Client: The target is a PA2169 family four-helix-bundle protein from a Flavobacteriales bacterium, with this sequence: MMNREQQIEQLQVLLDRSYDSYQGYSKAAENVEEKALKLFLFNVSLERKDNSMALSQIITDLGGTPDDSGTLKGAAHRTWFDLKSMMMTNTEEVIIEECLRGEEKLVEDYMSVLKEADFPKNIENMLARQLGTVQSRVKKLETLAELETA
The binder we start from, a 94-residue minibinder and the first template, is: DDDDDDDDREERKEKLRERIKPIVRKNEDLIDEYIEVAQKIFGPDLTRKEALDYAVELILEYVINNSDPDESLDELEEKAKEFLKRIGEIFKDD

Predicted complex (target, then binder):
């Protein structure tokens, strides 16, 4: 069973990855030209920012301090989106595939936290809702990836 | 659910869209930061009106995805107003 500090650490991991996802989708949206895809990526970035804000509030409610995270320190090398690689030589197909890879990692992180942590029910429900939205976007990205390879 | 008629779902979505449009237009000032970011992402050719239309669609999708089938259009409209305010807050940390 996790204690309060371990719960906060797990939530901080999700906060950091959600915020990284927000920045990655925002950059991806800037770098695609097709308007429908650009709008989709932009809207996902907003959802991830909203998730990060909700996670920050949860950490605060538990008595933690979410704002000194190594948001930049802990992600010295951003693995979700290799933003430099994505921007320099990438087609929309590659951008979609990198988004899909990042989202699948985020799904794994949410599942791991929900499996290992013993949160109050209201927090557990909020995390499950966030996971559901991430899983919905994975399905959409899979469809987009199939269209790019056909 | 139980293979309900798709026309009923689309009609309900359209009715909600028509309620969201005036809400966004009356409250544009609450989402100025969204508009600025959208113009950065889509480029200088994106008009304010186009950005507002994108905001309407964003709010519509949010409300549909976060609602029960039993909720009235009035209840969904209230969710739309709340999310409009959250859009404005999303970018204040930047």
């Amino acid at each position: 069973m996790m204690n309060r500090e371990q719960q906060i650490e797990q939530l901080q991991v999700l906060l950091d990855r959600s915020y990284d996802s927000y920045q990655g989708y925002s950059k991806a949206a800037e770098n695609v030209e097709e308007k429908a895809l650009k709008l989709f990526l932009f809207n996902v970035s907003l959802e991830r920012k909203d998730n990060s804000m909700a996670l920050s509030q949860i950490i605060t409610d538990l008595g933690g301090t979410p704002d000194d995270s190594g948001t930049l320190k802990g992600a010295a090398h951003r693995t979700w989106f290799d933003l430099k690689s994505m921007m320099m030589t990438n087609t929309e197909e590659v951008i979609i595939e990198e988004c899909l890879r990042g989202e699948e990692k985020l799904v794994e992180d949410y599942m791991s936290v929900l499996k290992e942590a013993d949160f109050p029910k209201n927090i557990e429900n909020m995390l499950a809702r966030q996971l559901g939205t991430v899983q919905s976007r994975v399905k959409k990205l899979e469809t987009l990836a199939e269209l790019e390879t056909a | 659910d139980d293979d309900d008629d798709d026309d009923d779902r689309e009609e309900r979505k359209e009715k909600l869209r028509e309620r969201i449009k005036p809400i966004v237009r009356k409250n544009e000032d609450l989402i100025d930061e969204y508009i600025e970011v959208a113009q950065k992402i889509f480029g200088p050719d994106l008009t304010r009106k186009e950005a507002l239309d994108y905001a309407v669609e964003l709010i519509l999708e949010y409300v549909i995805n976060n609602s029960d089938p039993d909720e009235s259009l009035d209840e969904l409209e209230e969710k739309a107003k709340e999310f409009l305010k959250r859009i404005g807050e999303i970018f204040k940390d930047d």
Whether a change strengthens, weakens or preserves binding is judged here by computation, and the structures are computed too; nothing is measured. Trial 1 is Y34→L/D94→N, one change in helix 1 and one at the C-terminal end. How does the pair fare?

Consultant: Predicted binding is essentially unchanged, so the template stays. Y34 rests on the target's F42 and L46; L34 has no steady contact there. N94 gains a hydrogen bond to the target's Y22, where D94 had no steady contact. The pose also shifts: L58 swaps the target's N43 for its L39 and F42, and Y62 reaches E47, while Y54 leaves L39 and I90 loses its backbone hydrogen bond to K49. The gains and losses may roughly cancel, but the pair doesn't show what either change does alone.

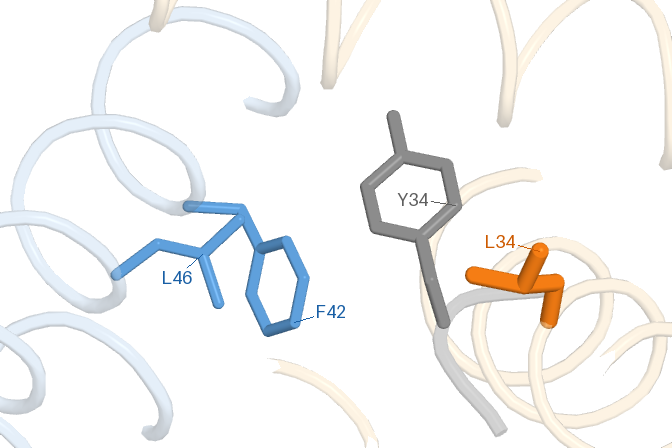
Y34→L beside the target's F42 and L46, with the old side chain gray, the new one orange and the target's residues blue. Here and below, any dashes link polar atoms that lie close in one sampled model; the text counts only contacts that most of the models share.

Client: Trial 2 is K40→F, also in helix 1. What does trading a charged chain for an aromatic one do?

Consultant: It ranks far worse, and the template stays. K40 makes only slight contact with the target's E30, and F40 can't be placed reliably in the model. Losing a positive charge near an acidic residue may hurt, but so slight a contact hardly explains so large a drop.

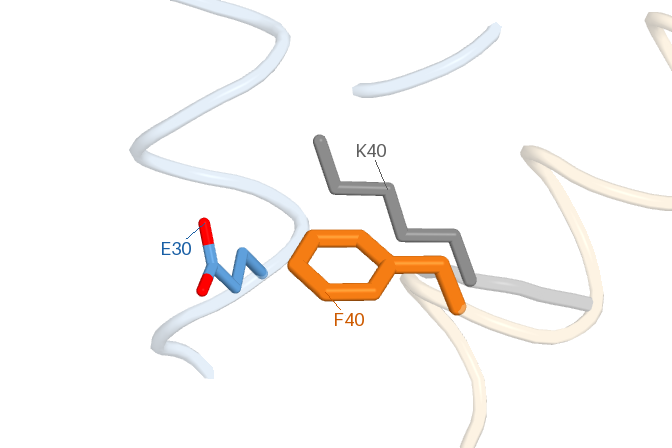
K40→F near the target's E30.

Client: Trial 3 is R86→G, in helix 3. How does it compare?

Consultant: It ranks worse than the template, which is kept. In the model, R86 forms a salt bridge with the target's D50. Glycine has no side chain to carry a charge, so losing that pairing is a likely reason, although the variant's own pose is uncertain.

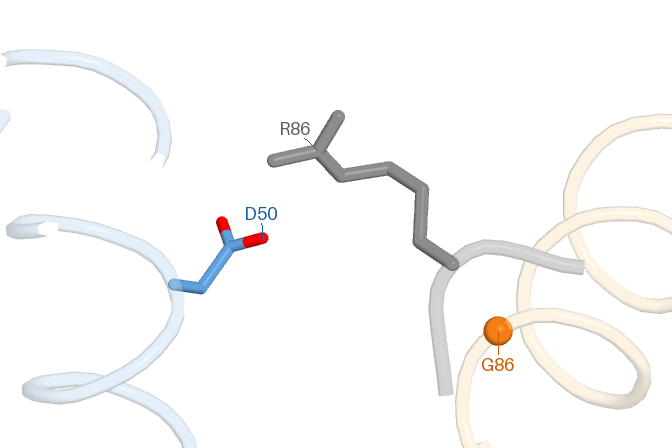
R86→G near the target's D50.

Client: Trial 4 is F42→L, in the binder's helix 1. Is leucine a fair stand-in for phenylalanine?

Consultant: Not by this prediction: binding is reduced, and the template doesn't change. The binder's F42 lies against the target's K38 and L39. Leucine is still greasy but smaller and not aromatic, so it probably covers less of that surface. Its position isn't modelled with confidence.

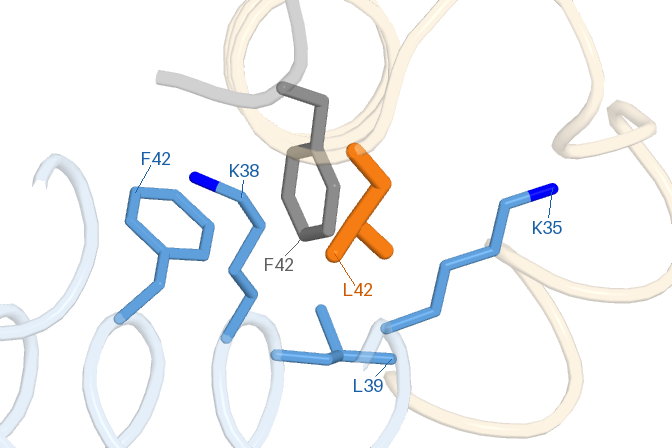
F42→L in the binder, with the target's K35, K38, L39 and F42.

Client: Trial 5 is I41→V, next door in helix 1. Does the slightly shorter side chain matter?

Consultant: Predicted binding stays about level, so the change isn't carried forward. I41 touches the target's A29, E30, K38 and F42, and its backbone hydrogen-bonds to K38. V41 loses the side-chain contact with K38 but keeps the rest, including the backbone bond. Valine is similar enough in shape and greasiness that this probably costs little.

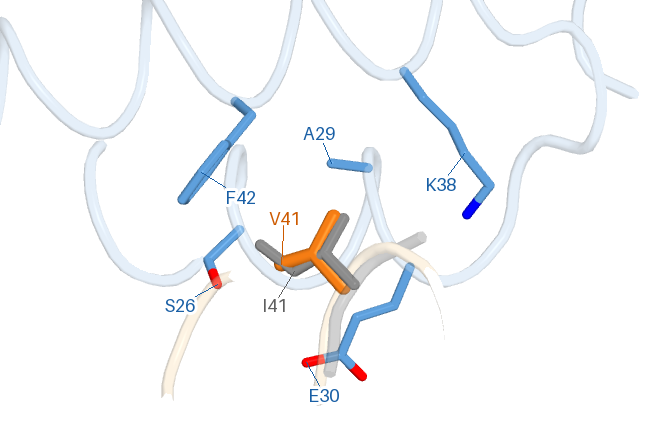
I41→V with the target's S26, A29, E30, K38 and F42.

Client: Trial 6 is Y34→M/I41→N, both in helix 1. What happens?

Consultant: The pair ranks far worse, and the template holds. Y34 covers the target's F42 and L46, while I41 sits among A29, E30, K38 and F42. Neither new side chain has a reliable position. A polar asparagine probably suits I41's largely greasy surroundings poorly, but the two changes came together, so the blame can't be divided.

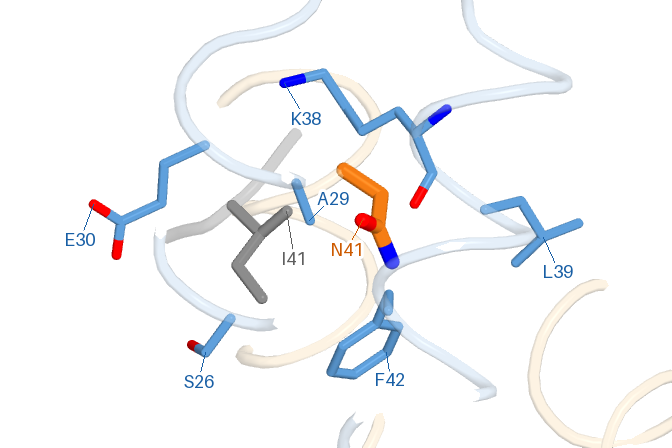
I41→N laid onto the earlier design's pose, with the target's S26, A29, E30, K38, L39 and F42.

Client: Trial 7 is Y34→L/F42→T, again two helix 1 positions. Where does it land?

Consultant: Far below the template in predicted binding, so neither change is kept. Y34 gives up its place on the target's F42 and L46, and the binder's F42 its place on K38 and L39, with no dependable pose for the replacements. Threonine is smaller and more polar than phenylalanine, which may weaken the greasy contact, but this pair doesn't isolate it.

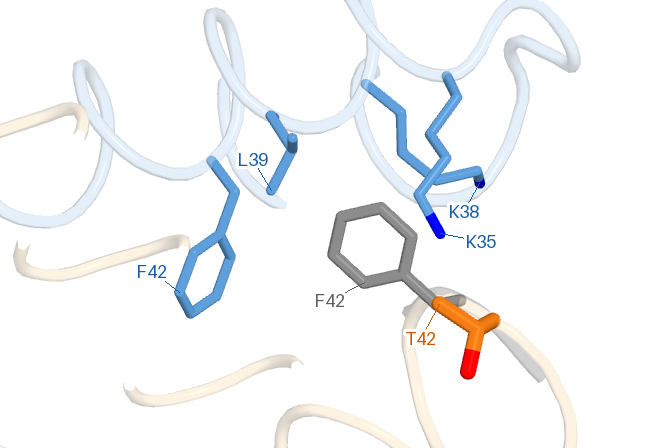
F42→T in the binder, with the target's K35, K38, L39 and F42.

Client: Trial 8 is L58→F, in helix 2. What does an aromatic ring do there?

Consultant: Predicted binding is greatly improved, and L58→F joins the template. L58 touches only the target's N43; F58 touches N43, L46 and E47. The larger side chain probably fills more of the space between the two proteins. Y34 also gains a hydrogen bond to N43, though I90 loses its backbone bond to K49.

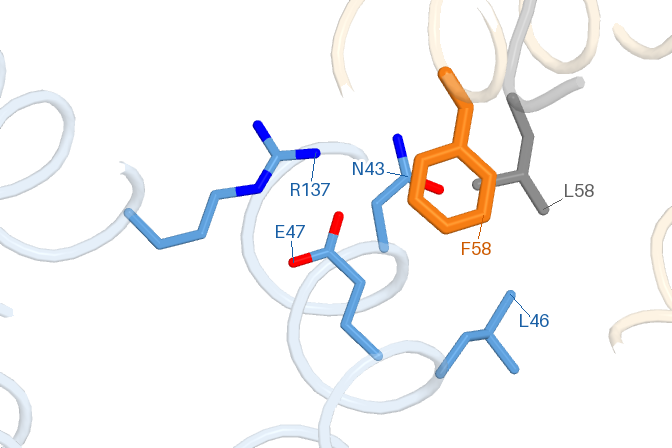
L58→F with the target's N43, L46, E47 and R137.

Client: Trial 9 is I90→V, in helix 3, on the template with F58. Is this trim tolerated?

Consultant: No, it ranks far worse, and the template keeps I90. Isoleucine reaches the target's L46, K49 and D50. Valine still meets K49 and D50, and even gains a backbone hydrogen bond to K49, but it loses L46. The shorter side chain probably leaves that greasy contact unfilled.

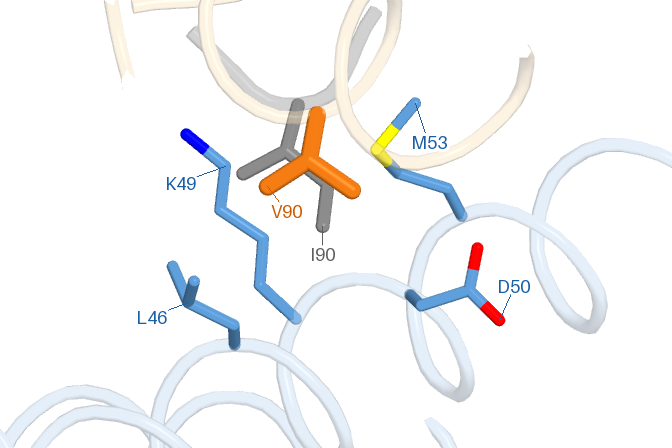
I90→V with the target's L46, K49, D50 and M53.

Client: Trial 10 is Y62→K/R86→F, in helices 2 and 3. Does the charge work as well from position 62?

Consultant: Predicted binding falls sharply, and the template is unchanged. Y62 gives up the target's T133, and K62 forms a salt bridge with D50. That stands in for the one R86 made, while F86 lies against D50 and M53. Elsewhere, the binder's F42 gains the target's F42, but V37 loses that residue and Y34 loses both L46 and its hydrogen bond to N43. Those helix 1 losses may outweigh the replacement salt bridge; the pair doesn't say which change is to blame.

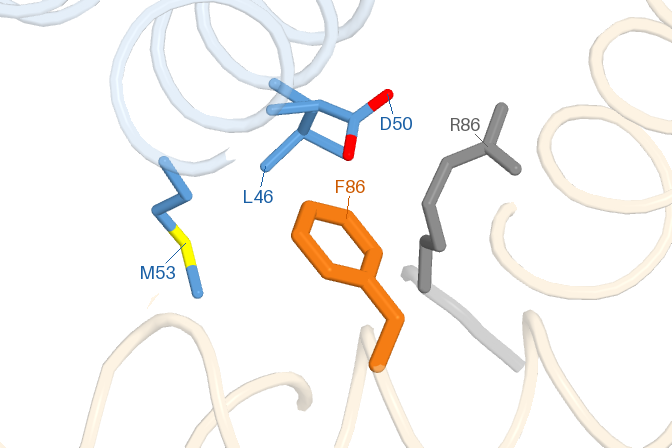
R86→F with the target's L46, D50 and M53.

Client: Trial 11 is R86→Y/I90→V, both in helix 3. What is the result?

Consultant: The pair ranks far below the template, which remains. R86 contacts and salt-bridges the target's D50, and I90 covers L46, K49 and D50; neither replacement is placed with confidence. Tyrosine carries no positive charge to pair with D50. Still, I90→V alone already brings a large predicted loss, so R86→Y can't be judged here.

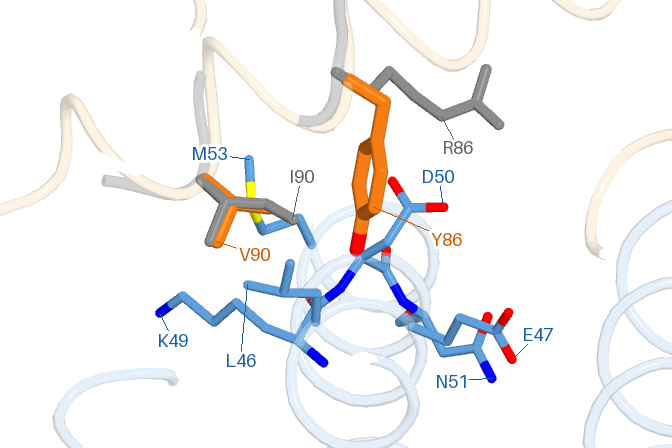
R86→Y and I90→V laid onto the earlier design's pose, with the target's L46, E47, K49, D50, N51 and M53.

Client: Trial 12 is F58→Y/Y62→H, both in helix 2. How do these aromatic swaps do?

Consultant: Much worse than the template in predicted binding, so neither is adopted. Y58 keeps the target's N43 and L46 but loses E47, and H62 loses Y62's contact with T133. A38 gains contact with the target's F42, and I90 regains a backbone hydrogen bond to K49, without rescuing the pair. The lost helix 2 contacts are a plausible cause, shared between two changes.

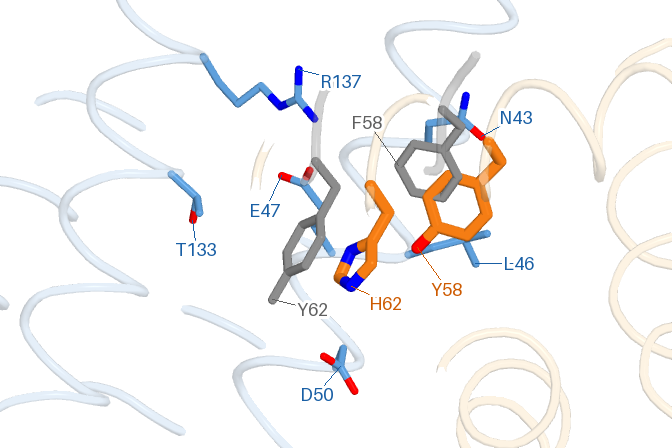
F58→Y and Y62→H with the target's N43, L46, E47, D50, T133 and R137.

Client: Trial 13 is R86→G, now on the template with F58. What does it do in this setting?

Consultant: It ranks far worse, and R86 stays. The arginine both touches the target's D50 and forms a salt bridge with it; G86 makes no steady contact. With no side chain, glycine can offer neither, which probably explains the drop.

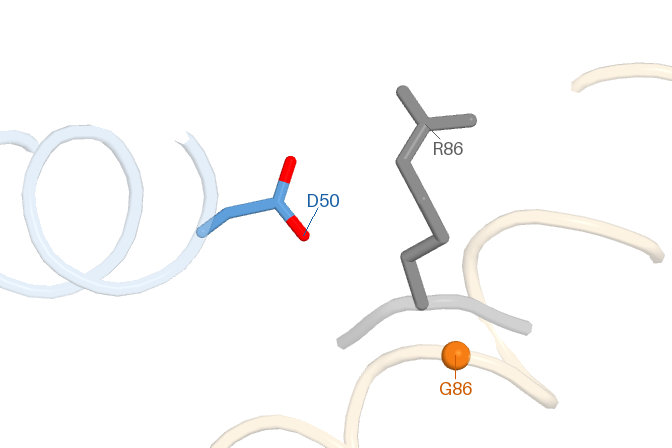
R86→G on the template with F58, near the target's D50.

Client: Trial 14 is Y62→L, in helix 2. Can a plain greasy side chain serve here?

Consultant: Apparently not: predicted binding is strongly reduced, and the template is kept. Y62 rests on the target's T133, whereas L62 has only a slight contact with E47. Leucine lacks tyrosine's ring and hydroxyl, so it may be less able to hold that spot.

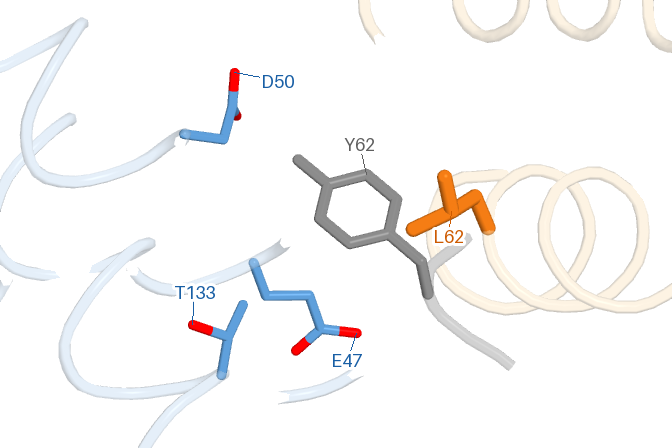
Y62→L with the target's E47, D50 and T133.

Client: Trial 15 is I41→F/I90→V, in helices 1 and 3. How does the combination rank?

Consultant: Far worse, with no update to the template. I41 touches the target's A29, K38 and F42 and makes a backbone hydrogen bond to K38; I90 touches L46, K49 and D50. The model gives no trustworthy position for either replacement. I90→V is costly by itself, so it may account for much of the loss, and the effect of I41→F stays open.

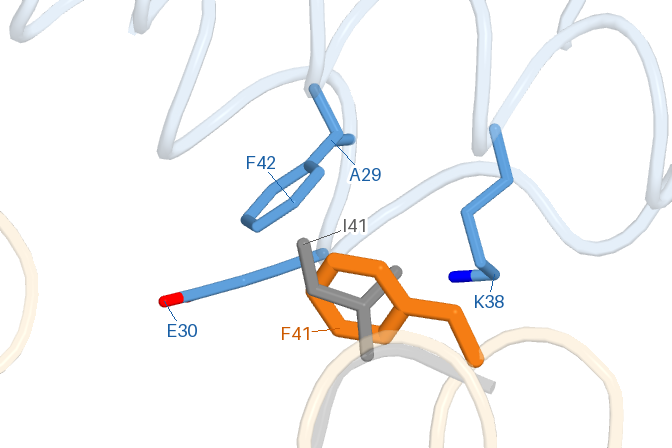
I41→F with the target's A29, E30, K38 and F42.

Client: Trial 16 is F91→Y, in helix 3. Does adding a hydroxyl to the ring change anything?

Consultant: Yes, predicted binding is reduced, and F91 stays in the template. Both side chains contact the target's L46, so the difference may come from placing a polar group beside a greasy residue. Around it, Y34 loses its hydrogen bond to N43 and I90 its contact with D50, while A38 gains the target's F42 and I90 a backbone bond to K49.

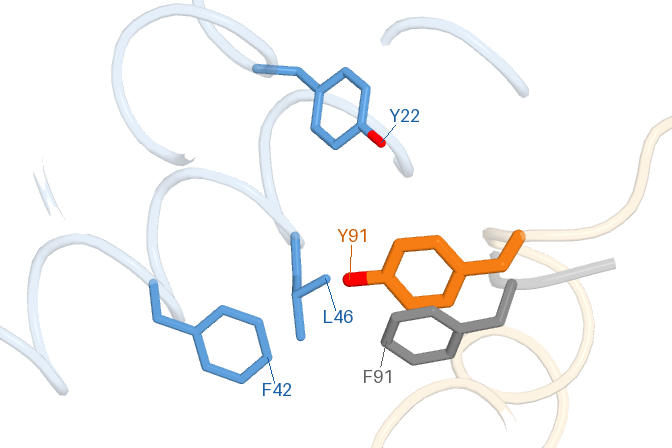
F91→Y with the target's Y22, F42 and L46.

Client: Trial 17 is D32→N/E61→D, in helices 1 and 2. What do these small changes do?

Consultant: Together they rank better than the template, and both are carried forward. The contacts don't explain why: position 32 has no steady contact before or after, and position 61 only brushes the target's R137 either way. D32→N removes a negative charge and E61→D shortens an acidic side chain, but neither can be credited separately.

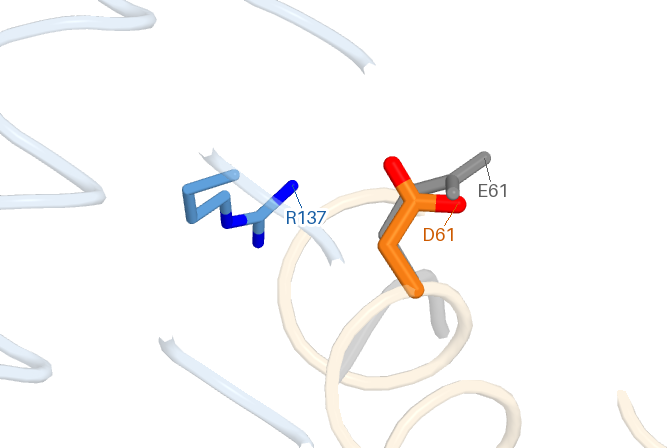
E61→D near the target's R137.

Client: Trial 18 is F58→Y by itself, on the template with N32 and D61. How does it compare?

Consultant: It ranks far worse, so F58 remains. Y58 keeps the target's N43 and L46 but loses E47. Y34 no longer touches N43, and I41 trades K35 and L39 for A29 plus a backbone hydrogen bond to K38; A38 also gains the target's F42. The added hydroxyl probably fits this partly greasy spot poorly.

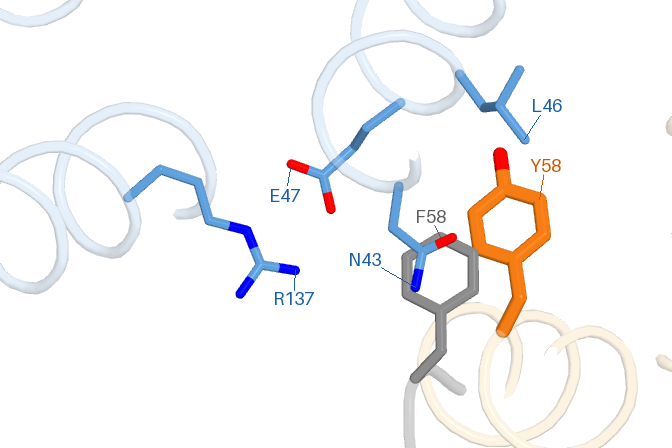
F58→Y with the target's N43, L46, E47 and R137.

Client: Which design stands at the end, and what does this target want from a binder?

Consultant: The best design is the template from trial 17, with D32→N, L58→F and E61→D. It ranks far better than the starting binder, and its interface is modelled with confidence. Its sequence is: DDDDDDDDREERKEKLRERIKPIVRKNEDLINEYIEVAQKIFGPDLTRKEALDYAVEFILDYVINNSDPDESLDELEEKAKEFLKRIGEIFKDD

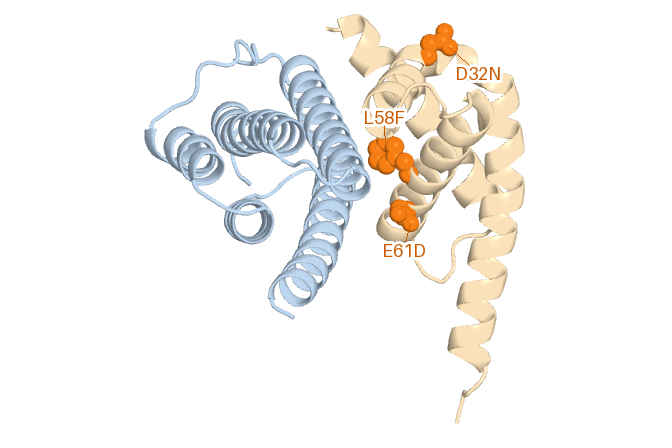
The whole final complex, target pale blue and binder pale orange, with the side chains that differ from the start as orange spheres.

Consultant: The predictions favor a greasy, well-filled core flanked by charge pairing. Position 58 wants phenylalanine, against the target's N43, L46 and E47; leucine and tyrosine both rank far worse. Position 90 wants isoleucine, since valine alone is costly. Position 91 favors phenylalanine over tyrosine, and position 42 favors phenylalanine over leucine.

Position 86 wants arginine to pair with the target's D50. Glycine loses out on both templates, while phenylalanine and tyrosine were tried only alongside other changes. Position 62 favors tyrosine over leucine; histidine and lysine appeared only in losing pairs. Position 41 accepts isoleucine or valine, at least in the starting design, while asparagine and phenylalanine remain unresolved. Position 34 is less certain: leucine held level there, but only alongside D94→N and before F58 was present. At position 40, lysine is safer than phenylalanine, for reasons the contacts leave unclear.

So the things to avoid are trimming the greasy side chains at 42, 58 and 90, adding a hydroxyl at 58 or 91, and removing the positive charge at 86. The gain from N32 and D61 belongs to the pair, and its cause is still open.